Designing a minibinder for Ssb3

The target is the single-stranded DNA binding protein Ssb3 from leotiomyceta.

Target sequence: MSLQTPRVLPSHLHAFSPSGPRSAPPVRLLGTVSALRGDTATITCGTHGDVTLILKPDSHLQMGKLVEVVGKVAEMPEGGLGIRVLATTDWGNPASCDYKIYEKVVDVTHRLKPVFYDSAE

Starting binder sequence: SSIKEIFKRNPEEARLLKELFKHLKPLLKERREKGSPFTIRLLKKLMRYGSKRIFGEHGEEAYEYFRRNV

The predicted pose of the binder on its target:
């Protein structure tokens, strides 16, 4: 159940792009809110770069908070990939989470896709 | 059958699970010393999930084996 939505880093987003499978699953991404503008935000994912979020009108992210974002990968008008947000969870202070461990967890799950993400069918 | 015999009959599955534990188990030990309860729960959940996914009804026994022997 906890792996129905793949955990990703920015480098994995291309595999879930809407230009691939027509029903690509939502993804789960962890990052720190580094910019907020009306209907968009930016999260910084450790040393893996930034990802643009397309927010819903009732989103309530806070600058500087570590957040877990669930959403659909979307192609941005200027190019590159972002996430159309479905849900967010505030994890609080970024210092309370070792992002290096999260990176290793994500990498392991993708290297072992038959264990974590492939259908039993 | 013993869990070791199950591993011998399923060597690819045992290798996948061993690889998972080799990556995550050292992180679990480090985090227990630094008091990161959320990270500890996540690591244990993933190791248990992988064990059950690969070995089904023998998953908990596989998890305990690799927790102790890898």
């Amino acid at each position: 159940m906890s792996l129905q939505t793949p955990r990703v880093l920015p480098s994995h987003l291309h595999a879930f792009s809407p230009s691939g499978p027509r029903s690509a699953p939502p993804v789960r991404l962890l990052g720190t809110v580094s910019a907020l503008r009306g209907d968009t935000a930016t999260i910084t994912c450790g040393t893996h770069g930034d990802v643009t979020l397309i927010l819903k009108p009732d989103s309530h992210l806070q600058m500087g908070k570590l957040v877990e974002v669930v959403g659909k990968v979307a192609e941005m008008p200027e190019g590159g990939l972002g996430i159309r947000v479905l849900a967010t969870t505030d994890w609080g202070n970024p210092a309370s989470c070792d992002y290096k461990i999260y990176e290793k967890v994500v990498d392991v799950t993708h290297r072992l896709k038959p264990v974590f993400y492939d259908s039993a069918e | 059958s013993s869990i070791k015999e199950i591993f011998k009959r399923n060597p690819e599955e045992a290798r996948l699970l061993k690889e998972l534990f080799k990556h995550l188990k050292p992180l679990l030990k480090e985090r227990r010393e630094k008091g990161s309860p959320f990270t500890i729960r996540l690591l244990k959940k993933l190791m248990r999930y992988g064990s059950k996914r690969i070995f089904g009804e023998h998953g908990e026994e596989a998890y305990e084996y690799f927790r102790r022997n890898v």

Every structure and outcome here is a computer prediction, and none comes from an experiment.

1. What does R53K do to the starting design, which serves as the first parent, or best design so far? The binder's R53, in helix 3, rests against target V115 and hydrogen bonds to the backbone of target D118. Result: The swap is predicted to be harmless, but without a gain the parent stays. The lysine only grazes target P114 and V115, which suggests that the arginine's hydrogen bond is dispensable here.

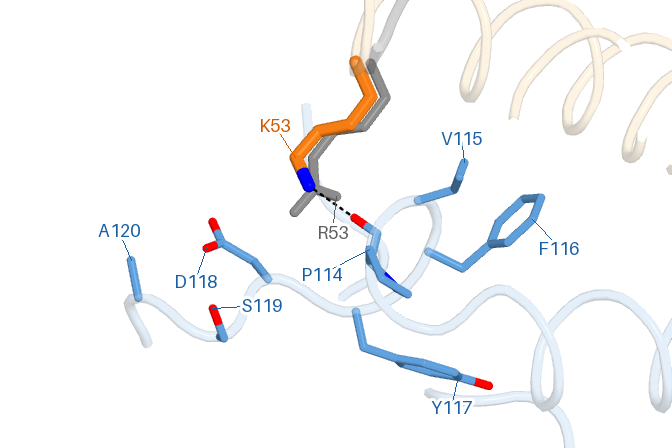
The binder's R53K swap near target P114, V115 and D118, with the old side chain in gray, the new one in orange and target residues in blue. Throughout, dashed lines are the polar contacts of just the one model drawn; a bond that most other predictions lack is treated as absent in the text.

2. How does L27D/F38L fare? The binder's L27, in helix 2, lies against target I101 and K104, while its F38, in helix 3, meets target W91. Result: Predicted binding is weaker, and the variant is dropped. It has no reliable placement on the target, so its contacts cannot be read. A charged aspartate may suit the greasy surface of target I101 poorly, but the two swaps cannot be judged separately.

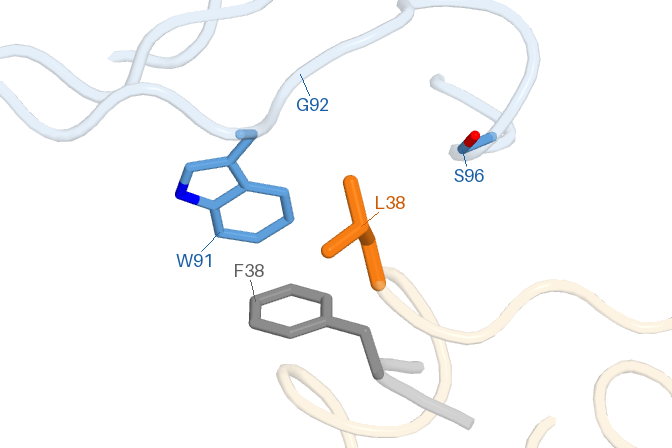
The binder's F38L swap beside target W91, G92 and S96.

3. What follows from G50L? The binder's G50 sits in helix 3, in only glancing contact with target V115. Result: This swap is predicted to be harmful, leaving the parent in place. The modelled complex is too uncertain to show why. One possibility is that glycine, having no side chain, allows a close approach that leucine obstructs.

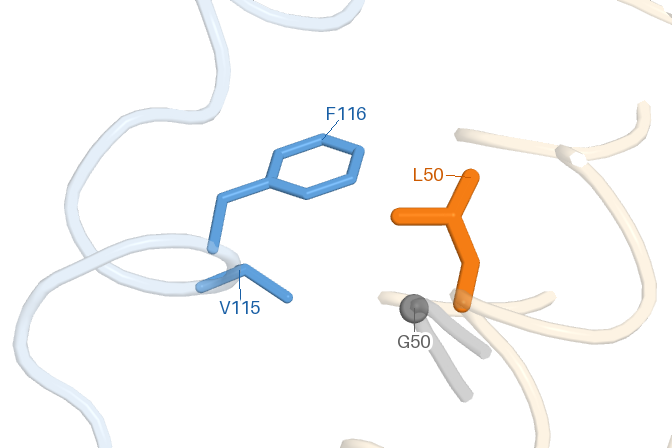
The binder's G50L swap next to target V115 and F116.

4. What happens with F38L/R53F? Both swaps are in binder helix 3, where F38 touches target W91 and R53 reaches target V115 and the backbone of D118. Result: The pair weakens predicted binding and is set aside. No trustworthy binding arrangement emerges, so contacts offer no explanation. The variant gives up an aromatic ring at one site and a charged hydrogen bond donor at the other, and either loss might matter.

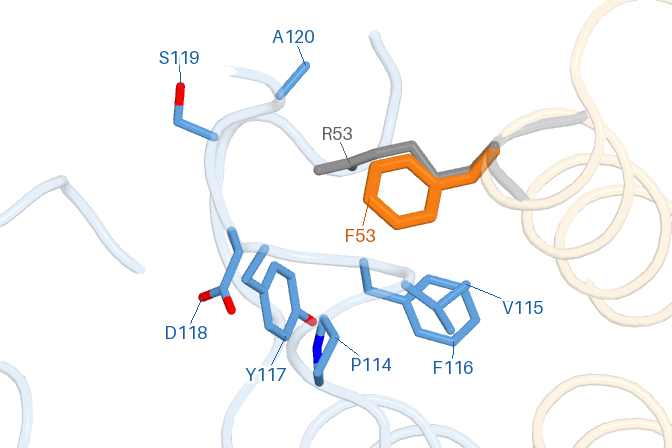
The binder's R53F swap near target V115, F116 and D118, with the variant laid onto the earlier design's pose.

5. How does the design respond to L24F? The binder's L24, in helix 2, leans on target V108. Result: Predicted binding is stronger, and this variant becomes the parent. The phenylalanine keeps target V108 and also reaches V105 and F116. Nearby, binder L27 picks up target V105, while binder L46 shifts from target V105 to T109. The larger ring probably fills a hydrophobic space that leucine leaves partly empty.

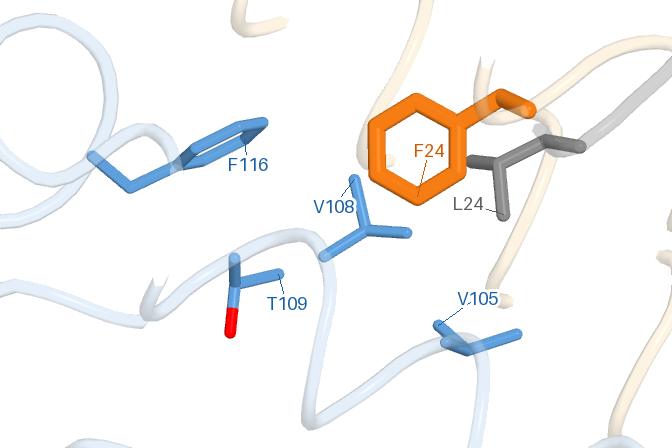
The binder's L24F swap among target V105, V108, T109 and F116.

6. What is the effect of G35Y? The binder's G35 lies in the loop between helices 2 and 3 and has no lasting contact with the target. Result: The swap is predicted to be harmful and is not kept. The tyrosine does gain a contact with target I101, so the contacts do not explain the loss. Glycine can adopt backbone angles that other residues find costly, and the loop may depend on that freedom.

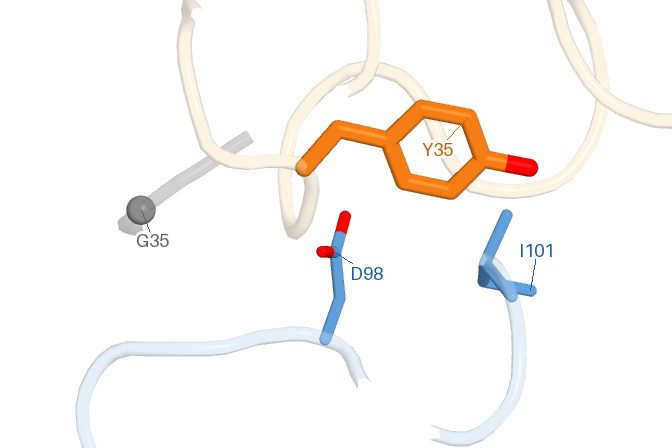
The binder's G35Y swap near target D98 and I101, with the old binder laid onto the new pose.

7. Where does L27A/F38I lead? In this parent, binder L27 touches target K104 and V105, and binder F38 touches target W91 and Y102. Result: Predicted binding is weaker, so the parent stands. The alanine merely brushes target I101, and the isoleucine holds target W91 but loses Y102. Binder F24 also slips away from target F116. Both swaps shrink a hydrophobic side chain, so thinner packing is a plausible cause, though the share of each is unknown.

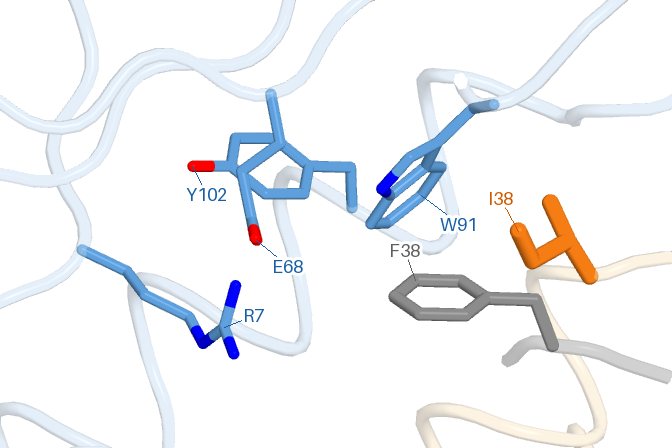
The binder's F38I swap with target R7, E68, W91 and Y102.

8. What comes of R31A/F38L? The binder's R31, in helix 2, forms a salt bridge with target D98 in the starting design but has no stable partner in this parent. Binder F38 sits against target W91 and Y102. Result: Predicted binding is far stronger, and both swaps pass into the new parent. The alanine hardly reaches target I101, while the leucine contacts target W91, S96 and C97 and makes a backbone-to-backbone hydrogen bond with S96. Binder K34 now pairs with target D98, and binder S36 hydrogen bonds to the backbone of target S96 and D98. Removing the long arginine may let the binder's loop settle against this target loop, but no variant tests either swap alone.

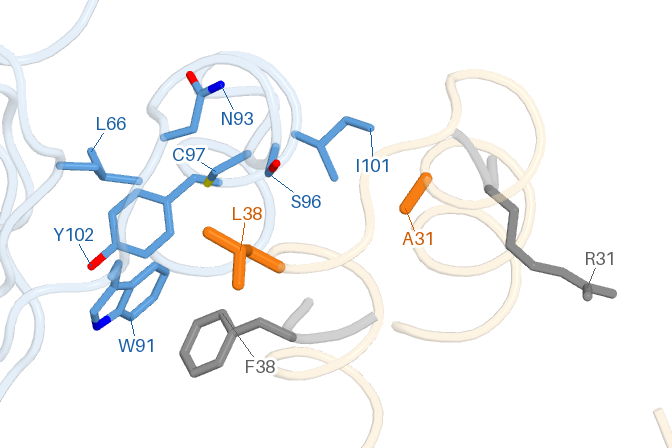
The binder's F38L and R31A swaps with target W91, S96, C97, I101 and Y102.

9. How does L27E/L46I compare with the parent? The binder's L27 lies against target K104 and V105, and its L46, in helix 3, against target F116. Result: The pair is predicted to be very harmful and is discarded. The glutamate retains the old contacts, and the isoleucine adds target R7 and V105. However, binder F24 loses target F116, binder L42 loses target Y102, and binder K45 comes close to the likewise positive target R7 and R28. That repulsion, a partly buried glutamate, or isoleucine's poorer fit in a helix could each contribute.

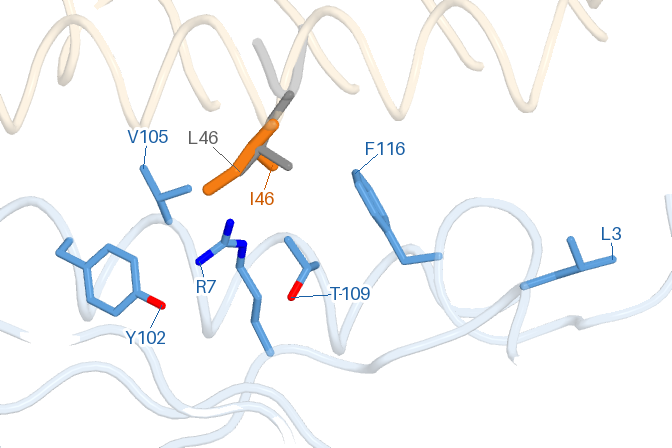
The binder's L46I swap among target L3, R7, V105 and F116.

10. What does L20F/I54W change? The binder's L20, in helix 2, touches target L112 and F116, and its I54, in helix 3, touches target V115. Result: Predicted binding weakens, and neither swap is carried forward. The phenylalanine keeps the same partners and the tryptophan adds target P114, but binder L16 loses target V115 and binder K45 loses target L3. The added bulk may push neighbouring side chains off the surface.

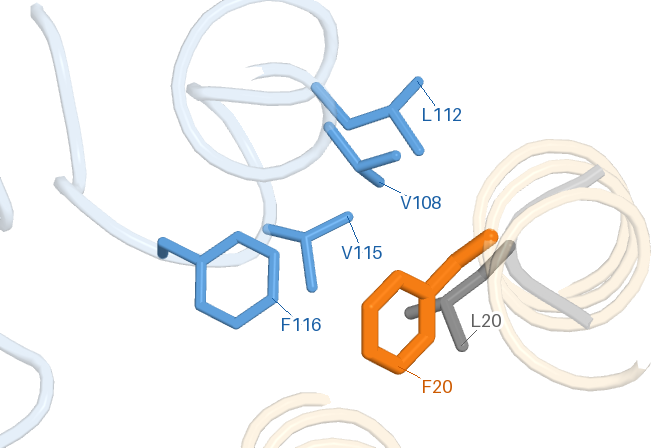
The binder's L20F swap beside target V108, L112, V115 and F116.

11. And what of L20F/R53K? Binder L20 again starts against target L112 and F116. In this parent, binder R53 rests on target V115 and hydrogen bonds to the backbone of target P114 and V115. Result: This variant is predicted to be harmful, so the parent remains. The phenylalanine adds target V115, the lysine trades the backbone bonds for a salt bridge with target D118, and binder K45 and Y49 both lose target L3. Suspicion falls on L20F, since it also appears in the previous variant and R53K alone makes little difference, although that test uses a different parent.

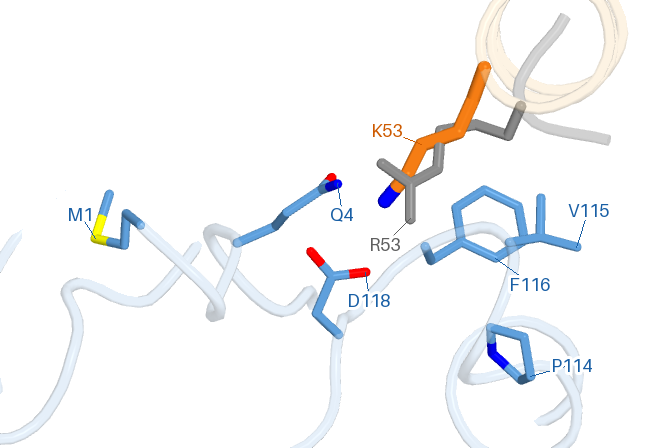
The binder's R53K swap with target M1, P114, V115 and D118.

12. What happens when K45L is made? The binder's K45, in helix 3, lies against target L3. Result: Predicted binding is about the same, and the parent keeps its lysine. The leucine also touches target L3. The hydrocarbon part of lysine probably serves this contact as well as a fully nonpolar side chain does.

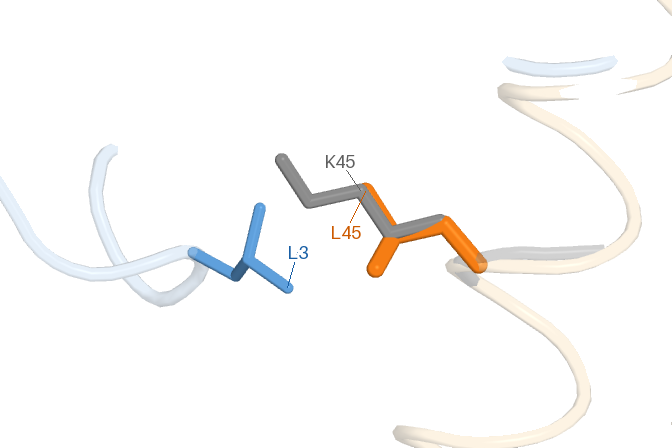
The binder's K45L swap next to target L3.

13. How does P37T play out? The binder's P37, at the start of helix 3, sits against target S96. Result: The swap is predicted to be harmless, with no gain to carry forward. The threonine makes a backbone-to-backbone hydrogen bond with target S96, while binder T39 loses its bond to the backbone of target D98. These changes may roughly cancel.

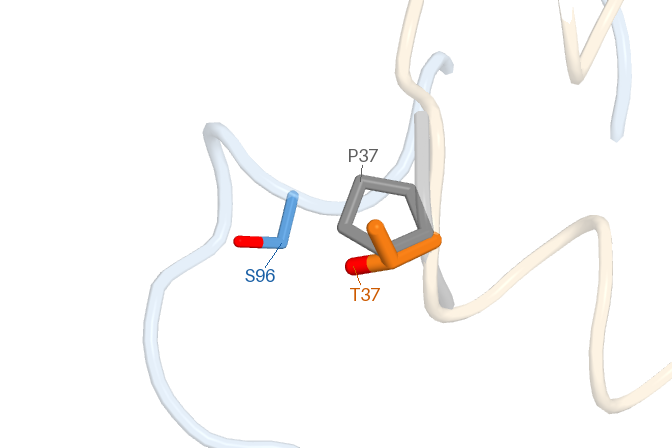
The binder's P37T swap beside target S96.

14. What does K34R bring? The binder's K34, at the end of helix 2, forms a salt bridge with target D98. Result: Predicted binding is essentially unchanged, as is the parent. The arginine preserves the salt bridge and also lies against target D98. Either positive side chain seems able to serve this acidic partner.

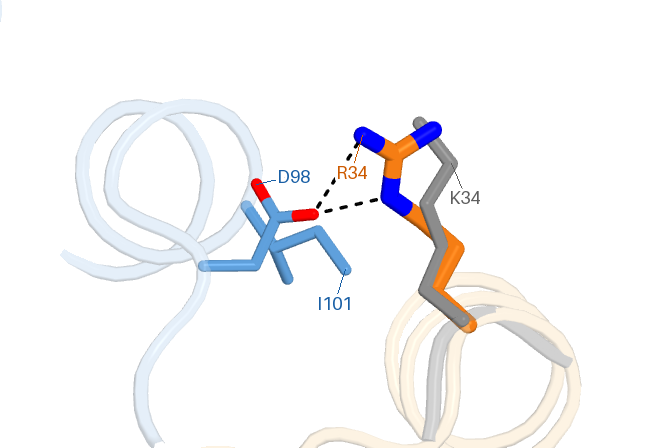
The binder's K34R swap near target D98 and I101.

15. How does the design take L42P? The binder's L42, in helix 3, contacts target W91 and Y102. Result: The swap is predicted to be harmless, though it is not adopted. The proline keeps target W91 and loses Y102. The binder's K34 salt bridge and some nearby hydrogen bonds disappear, while binder A31 settles on target I101 and binder S36 on target C97 and D98, perhaps in compensation. Proline usually strains a helix, so this tolerance deserves caution.

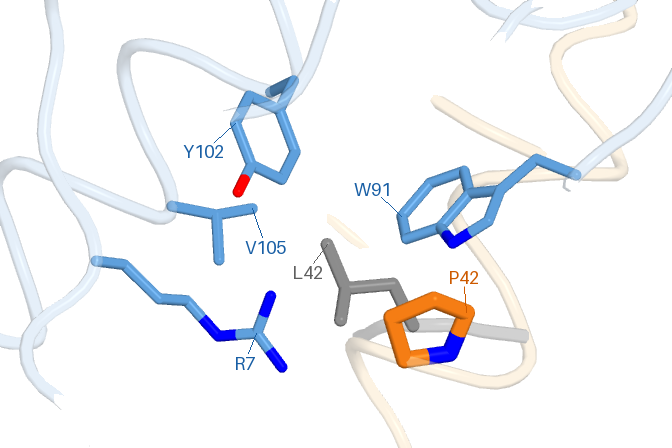
The binder's L42P swap with target R7, W91, Y102 and V105.

16. What is the outcome of L38F/L46Q? The binder's L38 touches target W91, S96 and C97, with a backbone hydrogen bond to S96, and its L46 touches target F116. Result: The pair is predicted to be helpful, and the variant takes over as parent. The restored phenylalanine keeps the leucine's contacts and extends to target L30, L66 and Y102. The glutamine stays against target F116 and hydrogen bonds to target Q4. Binder Y49 gains target M1 and the backbone of S2, although binder S36 loses its hydrogen bonds to the target. Fuller aromatic packing and a polar link to the target's N-terminus may both contribute, but neither is isolated.

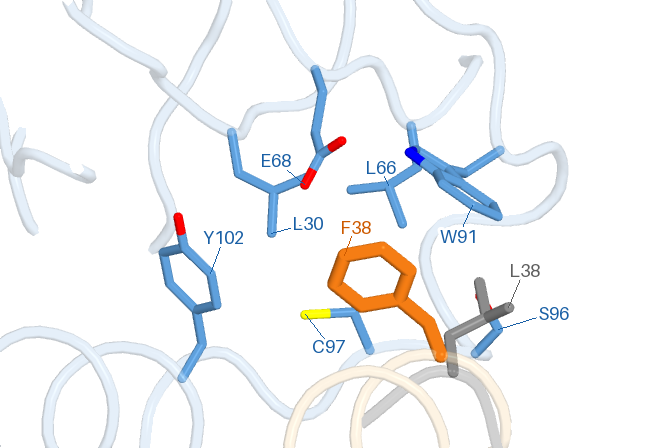
The binder's L38F swap among target L30, L66, W91, S96, C97 and Y102.

17. What follows from L20K? The binder's L20 rests on target L112 and F116. Result: Predicted binding holds about level, and the parent retains leucine. The lysine touches the same target residues, presumably using its long hydrocarbon stem while its charged tip stays in water. Set beside the L20F variants, this hints that shape matters more here than being strictly nonpolar.

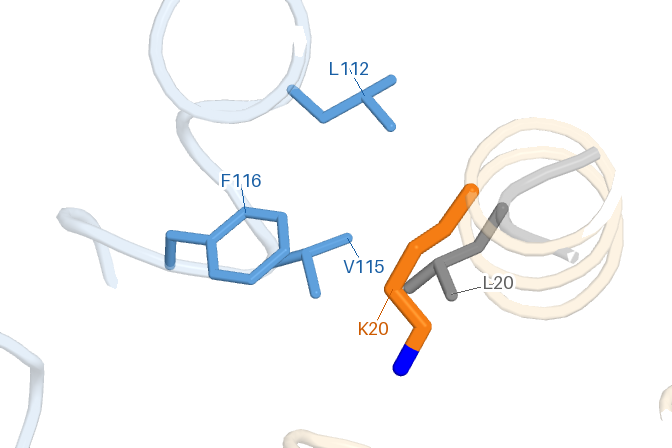
The binder's L20K swap beside target L112, V115 and F116.

18. How does E30K/L42A turn out? The binder's E30, in helix 2, touches target I101, and its L42 now touches target Y102 and V105. Result: Together the swaps are predicted to be harmless, and the parent stays. The lysine keeps target I101 but approaches the positive target K104, and the alanine keeps only target Y102. Binder S36 regains its hydrogen bonds to the backbone of target S96 and D98, which may offset those costs.

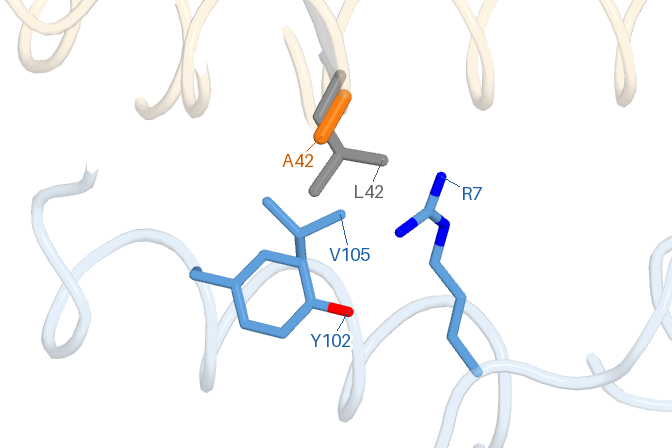
The binder's L42A swap near target R7, Y102 and V105.

19. What does L27F do? The binder's L27 lies against target K104 and V105. Result: Predicted binding is much the same, so the swap is not taken up. The phenylalanine keeps target K104 and exchanges V105 for I101 and V108. The ring appears to redistribute the packing along the target helix without improving it.

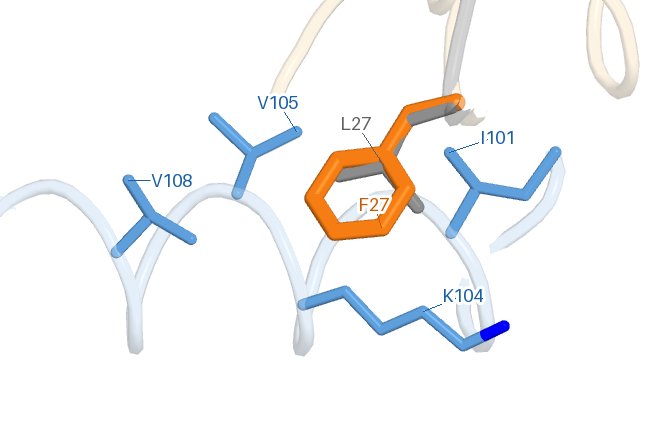
The binder's L27F swap with target I101, K104, V105 and V108.

The best design overall is variant 16, whose predicted binding is far stronger than that of the start and whose interface is modelled with confidence. It carries L24F/R31A/L46Q, with binder position 38 back at its original phenylalanine.

Final binder sequence: SSIKEIFKRNPEEARLLKELFKHFKPLLKEAREKGSPFTIRLLKKQMRYGSKRIFGEHGEEAYEYFRRNV

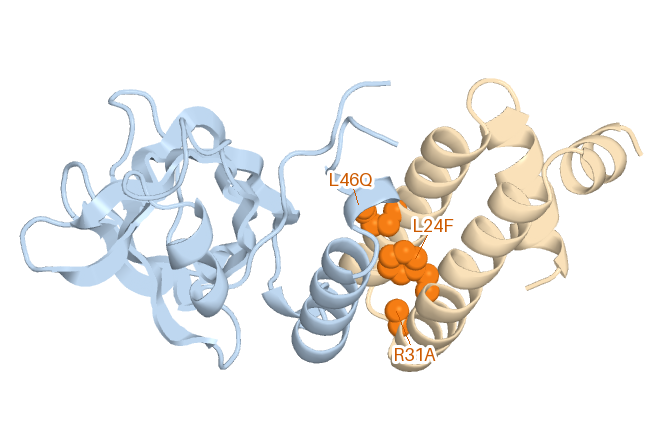
The whole final complex, with the target in pale blue, the binder in pale orange and the side chains that differ from the start as orange spheres.

For this target, the predictions favor a binder that covers the hydrophobic stretch from target I101 through V105 and V108 to V115 and F116. The clearest preference is phenylalanine at binder position 24, the only swap predicted to help on its own. Binder position 27 does best with a sizeable nonpolar residue, leucine or phenylalanine. At binder position 38, phenylalanine reaches furthest into the patch around target W91 and Y102, though leucine also serves when paired with alanine at 31.

Around that core, the predictions favor a binder with a small residue at 31 and glutamine at 46 facing target Q4, each supported only as part of a pair. Lysine or arginine at binder position 34 suits target D98, while binder Y49 and R53 hydrogen bond to the target's backbone near the two ends of its chain. Binder positions 30, 37, 42 and 45 tolerate the swaps tried, and 20 accepts lysine.

The predictions disfavor bulky replacements for the binder's G35 and G50. On the less certain evidence of paired swaps, they also argue against an acidic residue or alanine at binder position 27 and against aromatic rings at 20, 53 and 54.